Engineer: The target is a CopC domain-containing protein from Hyphomicrobiales. The site lies mostly on its strands, with a short stretch of loop, and the binder is an antibody Fv.

Target sequence: MKIKTILLGGLTVLFSTFASLAHSPMKSTSPENEAMLDAEPEMLHLNFAKPARVLKVVMTHSTADASHETRVEIPTKDAVEEMHLTPEFMGEGTYKVEWRALGEDGHVIKGDFTFDVAG

Starting design: VH: EVQLVQSGAEVKKPGESLKISCKGSGYIFTFFLIGWVRQMPGKGLEWMGIISPRPLFARYSPSFQGQVTISADKSITTAYLQWSSLKASDTAMYYCARVRSTDDGLVYDLWGQGTLVTVSS VL: DIVMTQTPLSSPVTLGQPASISCRSSQSLDEPSFGPQLSWLQQRPGQPPRLLIYEATNRASGVPDRFSGSGAGTDFTLKISRVEAEDVGVYYCMQTHEDPHTFGGGTKVEIK

Computed backbone of the complex, before any changes:
Amino acid sequence: MKIKTILLGGLTVLFSTFASLAHSPMKSTSPENEAMLDAEPEMLHLNFAKPARVLKVVMTHSTADASHETRVEIPTKDAVEEMHLTPEFMGEGTYKVEWRALGEDGHVIKGDFTFDVAG
Amino acid sequence: EVQLVQSGAEVKKPGESLKISCKGSGYIFTFFLIGWVRQMPGKGLEWMGIISPRPLFARYSPSFQGQVTISADKSITTAYLQWSSLKASDTAMYYCARVRSTDDGLVYDLWGQGTLVTVSS
Amino acid sequence: DIVMTQTPLSSPVTLGQPASISCRSSQSLDEPSFGPQLSWLQQRPGQPPRLLIYEATNRASGVPDRFSGSGAGTDFTLKISRVEAEDVGVYYCMQTHEDPHTFGGGTKVEIK
Repeated sequence: MKIKTILLGGLTVLFSTFASLAHSPMKSTSPENEAMLDAEPEMLHLNFAKPARVLKVVMTHSTADASHETRVEIPTKDAVEEMHLTPEFMGEGTYKVEWRALGEDGHVIKGDFTFDVAG
Repeated sequence: EVQLVQSGAEVKKPGESLKISCKGSGYIFTFFLIGWVRQMPGKGLEWMGIISPRPLFARYSPSFQGQVTISADKSITTAYLQWSSLKASDTAMYYCARVRSTDDGLVYDLWGQGTLVTVSS
Repeated sequence: DIVMTQTPLSSPVTLGQPASISCRSSQSLDEPSFGPQLSWLQQRPGQPPRLLIYEATNRASGVPDRFSGSGAGTDFTLKISRVEAEDVGVYYCMQTHEDPHTFGGGTKVEIK
């Protein structure tokens, strides 16, 4: 069970819901979700909880008044626990990476993560 | 030729067991999943479940969980649907379908000819 | 479960005239940057289902170009631009967006 911090004196109330233990299909990413980076990362790293066949990865780069989607090339159609991707990054801004994969049980699993690159 | 060939029609009594088959040919069997779909007489289509032949995993519609078993034998490129104890309400046409994973998801792109199962006293 | 609702239930059509079949899902099938997981199937009398359209708009191999699909969100349409005698049958929409995979109730197309 997880206990949420309740901020005294503020108007923000974080309702403590005990999240059921869930098996996330994504064990970790690099950059981590919501990471704040001083420079572009060298790569994206998808680390799955179990082997998965990556179907599609889309990276969206956003600035104050523009955005650009890139369909990231997938180096293998094999089921893998880890995948390293080297898209061409677009400099400073907010990146959102959306992914979709086929799990071992034939489910299409999906998720996303974001990171910022500072100027 | 790429095809799914199902086993022949069955006439059974309530309480009997049954295993029907779906043989894939003309494609690499382990690159696709196999789904099972029921069509009761004069009715529409109902999803029963789906199986990956490698790794071997099956999942079921909640309506059919515990009612049937879906299995596969990749060495003979065949999927199966089986009942341990048939009921009269199992009288229906049963289809297998090949399921392709696209970049965006799952597509049922090839269908077997169907197996008619009749369960009556 | 995603409920798929088709209209009309029956579509009698004069040979050579267009037909239009609607499918509505109980929740959006939209996914950012990904195609909707919506297919159209044809079942001719006494035949198994046959894939016509996948991902709402993509025609399957060997399907004549008089069949087209459109739509997004909760509303999808199959059109037959000029109905031929061989088009008689029942048409189903099917979602594979989430488990369980579900079908519409079917639309019977027939020549009047």

How should I read the comparisons?

Analyst: Both the structures and the outcomes are computed predictions, not measurements. Numbering runs sequentially along each chain, without an antibody scheme. Binder residues are marked heavy-chain or light-chain, and each step builds on the running best.

Engineer: The first swap is light-chain S33G, in CDR-L1. The serine hydrogen-bonds to the target's E69 and E98, rests against V58, and bonds to K56 through its backbone. What happens?

Analyst: Predicted affinity falls, so the start remains the running best. No reliable pose emerges, but glycine probably suffers from having no side chain to offer those glutamates.

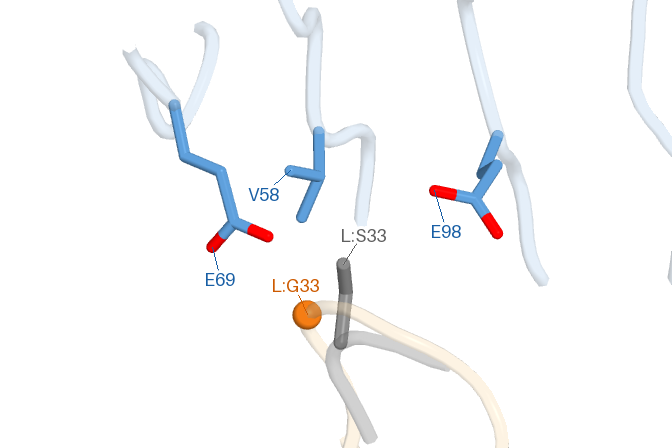
Light-chain S33G is shown near target V58, E69 and E98, with the old side chain gray, the new residue orange and the target's residues blue. Only one of the repeated predictions is pictured each time, with dashes for its possible hydrogen bonds; the discussion ignores those that don't recur across predictions.

Engineer: What about heavy-chain P55E/L106F? The proline, in CDR-H2, touches target E104, and the leucine, in CDR-H3, touches target V108.

Analyst: The pair scores far below the start, and its placement is uncertain. Glutamate may repel target E104, or phenylalanine may crowd V108; this step cannot separate the two.

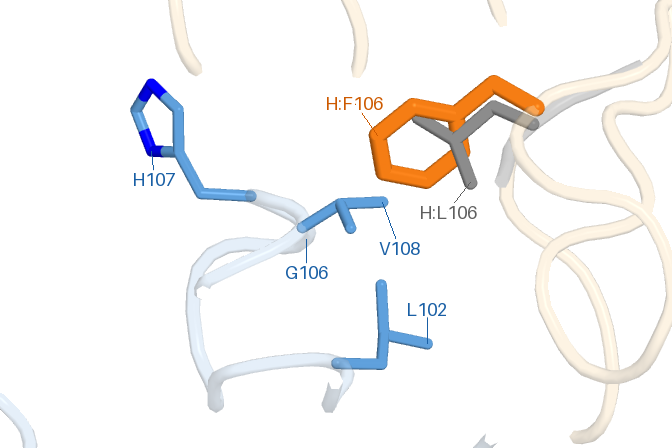
Heavy-chain L106F is laid onto the earlier design's pose beside target L102, G106, H107 and V108.

Engineer: Next is heavy-chain F57Y with light-chain F34L. The first ring lies against target E104 and D105, the second against target K56, E98, W99 and R100.

Analyst: This variant is predicted to bind much more weakly, with no dependable pose. Leucine may cover less of that broad patch than a flat ring does, though the added tyrosine hydroxyl could also matter.

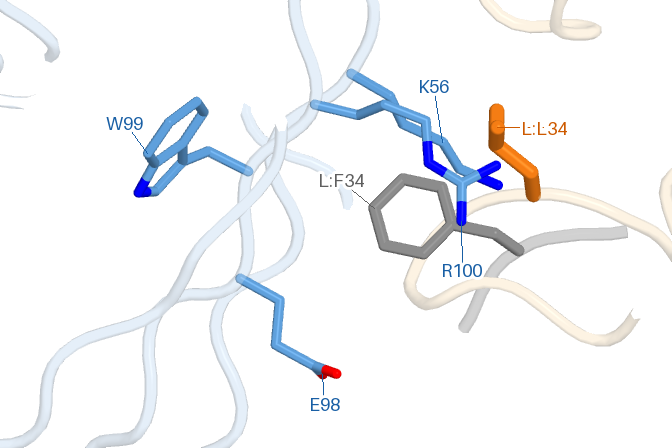
Light-chain F34L is overlaid on the earlier design's pose with target K56, E98, W99 and R100.

Engineer: And heavy-chain L33H/P55E? The leucine, in CDR-H1, sits against target G106, and the proline against target E104.

Analyst: It scores below the start, which stays in place. The new contacts are unclear. Repulsion from target E104 is again plausible, as is a poor fit for polar histidine against G106.

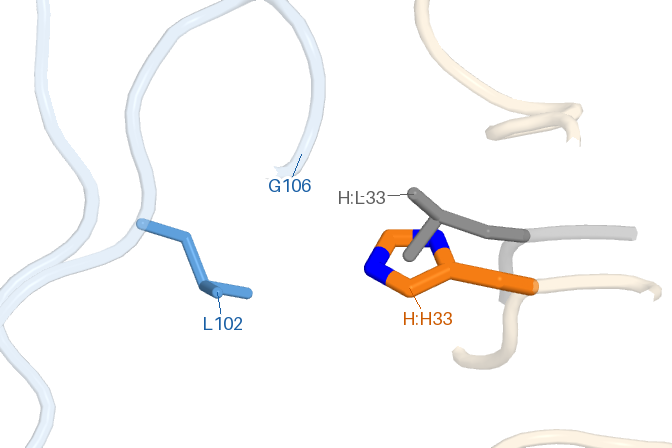
Heavy-chain L33H appears beside target L102 and G106.

Engineer: Now take heavy-chain S101I with light-chain H97D. The serine in CDR-H3 only grazes target R53, L55 and L102, and the histidine in CDR-L3 hardly reaches target K110.

Analyst: Predicted affinity rises, and both swaps enter the running best. Isoleucine settles against target L55 and L102, while aspartate forms a salt bridge with K110. Meanwhile, light-chain E31 loses its salt bridges to target R100 and K110 and sits near the like-charged E98. The new hydrophobic contact and charge pair presumably outweigh that, but neither swap can take the credit alone.

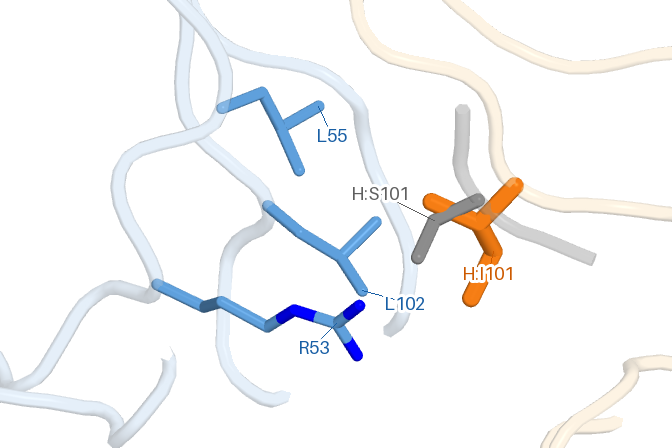
Heavy-chain S101I is shown with target R53, L55 and L102.

Engineer: How does heavy-chain G105V with light-chain F34A fare? The glycine just brushes target V108, while the phenylalanine now spans target K56, V58, E98, W99 and R100.

Analyst: It scores far below the running best and cannot be placed with confidence. Alanine probably leaves a gap where the ring lies, and valine may strain CDR-H3, since glycine allows backbone angles that branched residues resist.

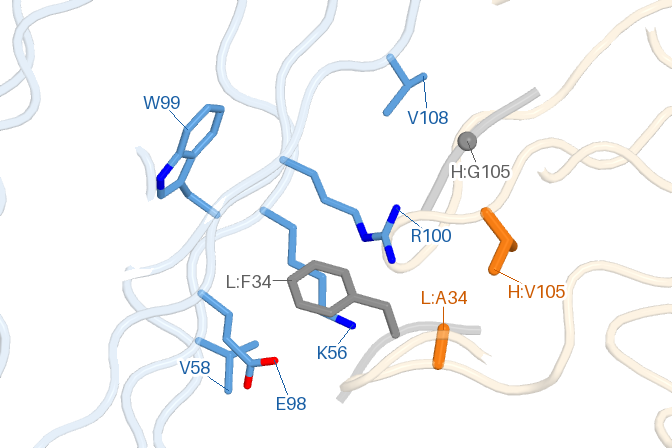
Light-chain F34A and heavy-chain G105V appear with target K56, V58, E98, W99, R100 and V108.

Engineer: What about heavy-chain D104Q? This CDR-H3 aspartate makes a salt bridge with target K56, and its backbone hydrogen-bonds to target R100.

Analyst: The swap is predicted to impair binding. Glutamine keeps the backbone bond but loses the salt bridge, which suggests that the lysine needs a charged partner and polarity alone falls short.

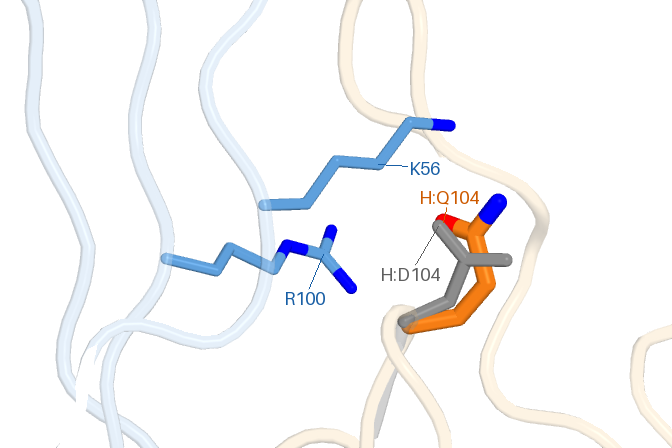
Heavy-chain D104Q is drawn beside target K56 and R100.

Engineer: Consider heavy-chain R59E with light-chain D99Y. The CDR-H2 arginine hydrogen-bonds to the backbone of target D105 and G106. Both it and the CDR-L3 aspartate touch and hydrogen-bond to target H107.

Analyst: Predicted affinity falls. Glutamate scarcely reaches target D105 and H107. Tyrosine bonds to the backbone of target G106 and leans on G106 and H107, and heavy-chain I101 gains contact with target R53. Those gains probably cannot replace the arginine's hydrogen bonds, although either swap could contribute to the drop.

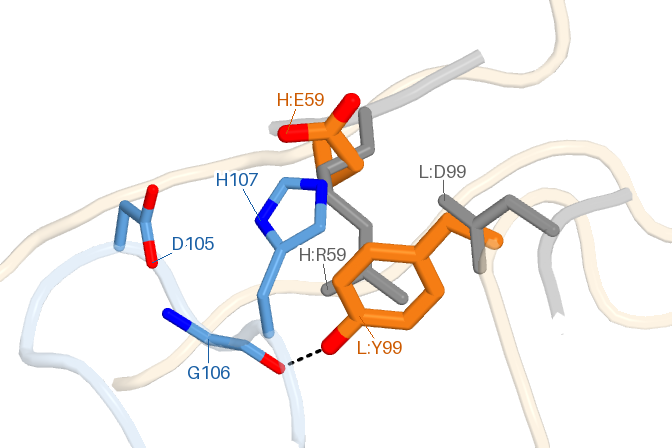
Heavy-chain R59E and light-chain D99Y are shown with target D105, G106 and H107.

Engineer: And heavy-chain R59L alone, replacing that same arginine at target D105, G106 and H107?

Analyst: It is predicted to bind more weakly. Leucine touches target H107 but makes no hydrogen bonds, and light-chain D99 loses its own bond to that histidine. Packing shifts too: heavy-chain D103 gains target R71, heavy-chain L106 gains target L102, and heavy-chain I101 loses target L55. The target backbone here seems to need a hydrogen-bond donor.

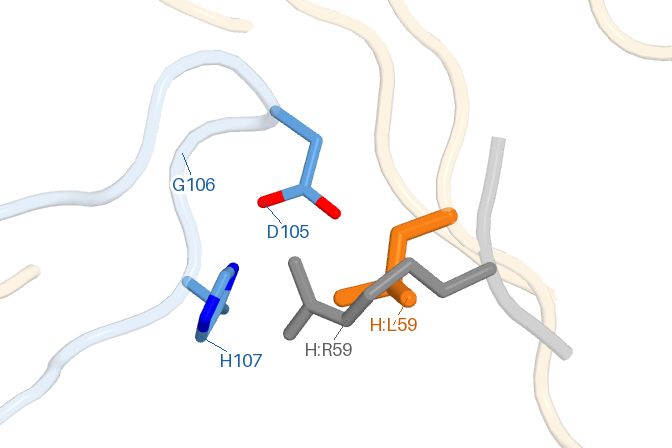
Heavy-chain R59L appears near target D105, G106 and H107.

Engineer: Suppose heavy-chain R59L comes with light-chain S33R. The original arginine holds target D105, G106 and H107, and the serine meets target K56, V58, E69 and E98.

Analyst: Predicted affinity falls sharply. Leucine touches target D105 and H107. The new arginine keeps the target K56 and V58 contacts, hydrogen-bonds to T60, and forms salt bridges with E69 and E98. Light-chain D97 also gains a salt bridge to target R100, but light-chain D99 leaves target H107 and heavy-chain I101 leaves target L55. Comparison with the previous step suggests that the light-chain swap adds a cost, which its own contacts do not explain.

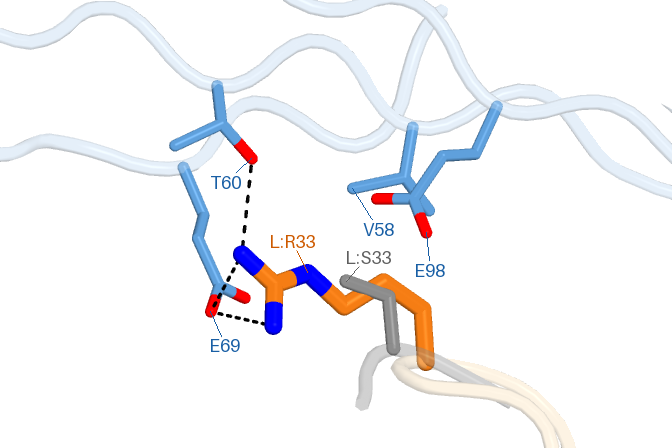
Light-chain S33R is shown among target V58, T60, E69 and E98.

Engineer: What of heavy-chain L33G/R59Y? In the running best, the leucine only skims target G106, while the arginine bonds to target D105, G106 and H107.

Analyst: That scores far below the running best, without a trustworthy pose. Tyrosine probably cannot reproduce arginine's spread of hydrogen bonds, and glycine may remove support for the neighboring loops.

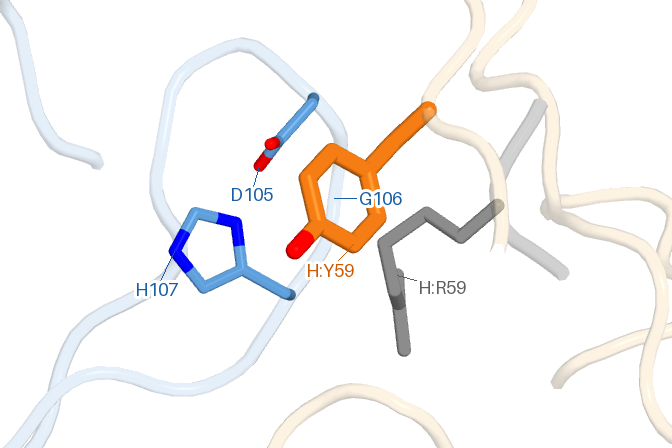
Heavy-chain R59Y is drawn with target D105, G106 and H107.

Engineer: Next comes heavy-chain L106M with light-chain F34L. The leucine contacts target V108, and the ring covers target K56, V58, E98, W99 and R100.

Analyst: Together they are predicted to impair binding severely, and the pose is unresolved. Losing the ring is a recurring suspect, but flexible methionine may share the blame.

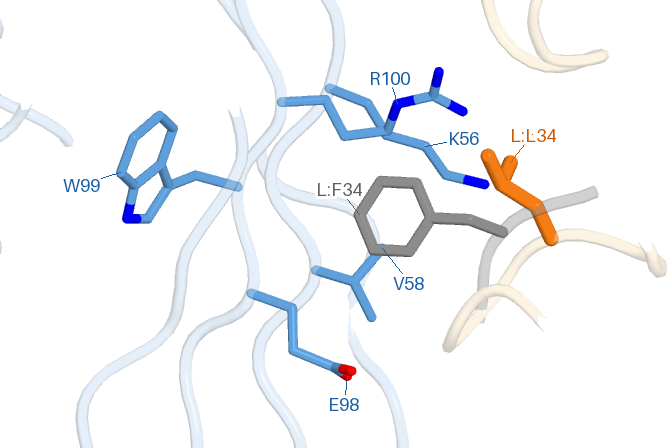
Light-chain F34L appears against target K56, V58, E98, W99 and R100.

Engineer: How about light-chain S33I? The serine sits by target K56 and V58 and hydrogen-bonds to E69 and E98.

Analyst: It scores below the running best. Isoleucine keeps the backbone bond to target K56 and touches V58 and E98, but bonds to neither glutamate. Light-chain E31 regains its salt bridge with target K110, while heavy-chain R59 and light-chain D99 lose their hydrogen bonds to target H107. As with glycine, the acidic patch probably misses a polar partner.

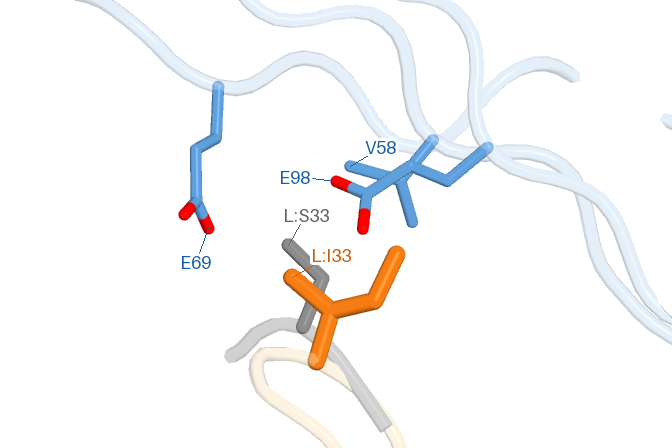
Light-chain S33I is shown beside target V58, E69 and E98.

Engineer: And light-chain F34I by itself, replacing the ring over target K56, V58, E98, W99 and R100?

Analyst: Predicted affinity falls steeply, and no convincing pose remains. This step isolates the position, so hydrophobic character alone appears insufficient. A flat aromatic face probably fits along the target's long lysine and arginine side chains better than a branched one.

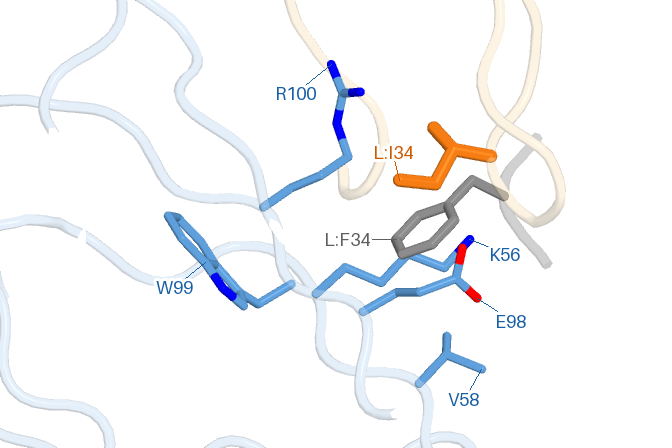
Light-chain F34I is drawn with target K56, V58, E98, W99 and R100.

Engineer: What does heavy-chain P55T do, where the proline rests on target E104?

Analyst: It is predicted to improve binding and joins the running best. Threonine keeps that contact and adds a hydrogen bond to the backbone of target E104, while heavy-chain R59 now also presses against target D105. The likely advantage is that threonine can donate a hydrogen bond, unlike proline, without bringing glutamate's negative charge to an acidic loop.

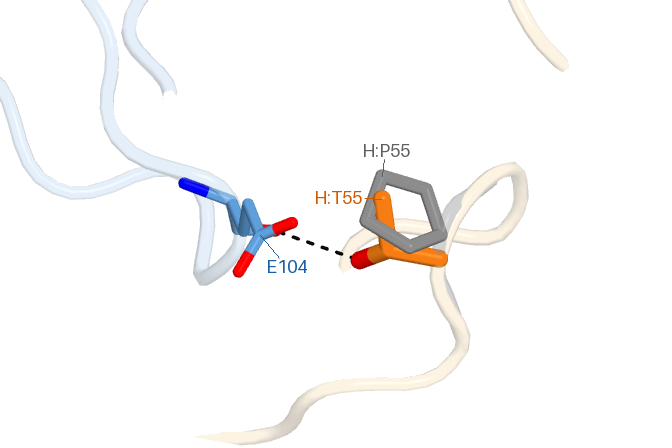
Heavy-chain P55T appears next to target E104.

Engineer: Now take heavy-chain S52Y with light-chain S33N. The first serine, in CDR-H2, hardly meets target E104. The second still engages target K56, V58, E69 and E98.

Analyst: The pair scores above the running best and replaces it. Tyrosine lies against target L102 and G106. Asparagine retains the backbone bond to target K56, the V58 contact and the hydrogen bond to E98, but not the one to E69. The ring may supply useful packing while asparagine stays compact and polar enough, though their separate effects are unknown.

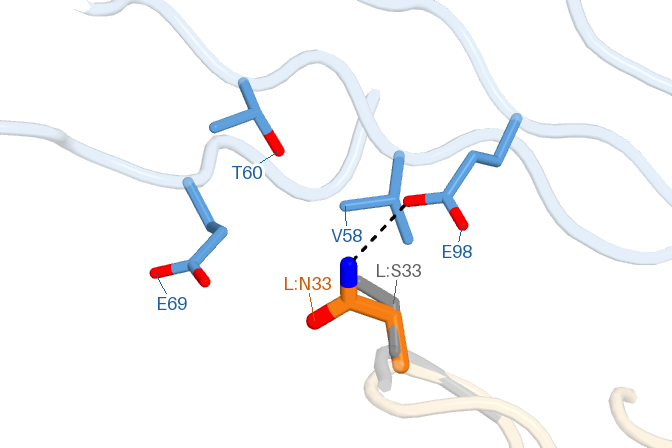
Light-chain S33N is shown with target V58, T60, E69 and E98.

Engineer: What about heavy-chain L33R? The leucine now rests against target G106.

Analyst: That variant is predicted to bind far more weakly and is set aside. Arginine only grazes target L102 and G106. Heavy-chain Y52 loses its contacts with both, and heavy-chain T55 loses its bond to the backbone of target E104. The long, charged side chain probably disrupts how CDR-H2 sits on the target.

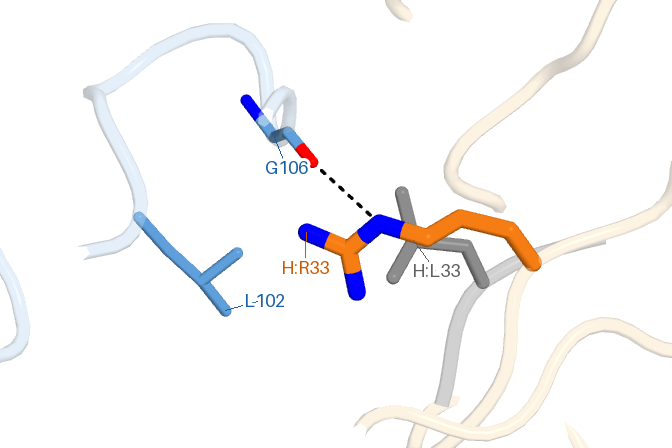
Heavy-chain L33R is drawn near target L102 and G106.

Engineer: Which design is best overall?

Analyst: It carries heavy-chain S52Y/P55T/S101I and light-chain S33N/H97D. It scores far above the start, and its interface is predicted with confidence.

Final design: VH: EVQLVQSGAEVKKPGESLKISCKGSGYIFTFFLIGWVRQMPGKGLEWMGIIYPRTLFARYSPSFQGQVTISADKSITTAYLQWSSLKASDTAMYYCARVRITDDGLVYDLWGQGTLVTVSS VL: DIVMTQTPLSSPVTLGQPASISCRSSQSLDEPNFGPQLSWLQQRPGQPPRLLIYEATNRASGVPDRFSGSGAGTDFTLKISRVEAEDVGVYYCMQTDEDPHTFGGGTKVEIK

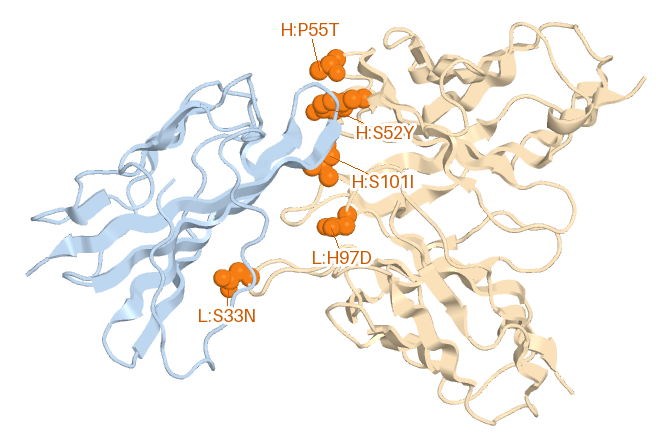
The whole final complex shows the target in pale blue and the binder in pale orange, with side chains that differ from the start as orange spheres.

Engineer: So what does this target want from a binder?

Analyst: On the strands, the predictions favor an aromatic ring at light-chain 34, over target K56, E98, W99 and R100, and a compact polar residue at light-chain 33, facing target E98. They also favor aspartate at heavy-chain 104 opposite target K56. A hydrophobic residue at heavy-chain 101, on target L55 and L102, and an acid at light-chain 97, by target K110, are favored as a pair.

Around the target's E104 to H107 stretch, they favor side chains that can hydrogen-bond to its backbone: threonine at heavy-chain 55 and arginine at heavy-chain 59. Leucine at heavy-chain 33 and tyrosine at heavy-chain 52 cover target G106, though the tyrosine is judged only alongside light-chain S33N. Heavy-chain F57, D103 and L106 and light-chain D99 also make contact, but no step isolates their worth.

The predictions argue against removing the ring at light-chain 34, putting glycine, isoleucine or probably arginine at light-chain 33, neutralizing heavy-chain 104, replacing heavy-chain R59, or placing arginine at heavy-chain 33. An acid at heavy-chain 55 also looks unfavorable, on the weaker evidence of paired swaps.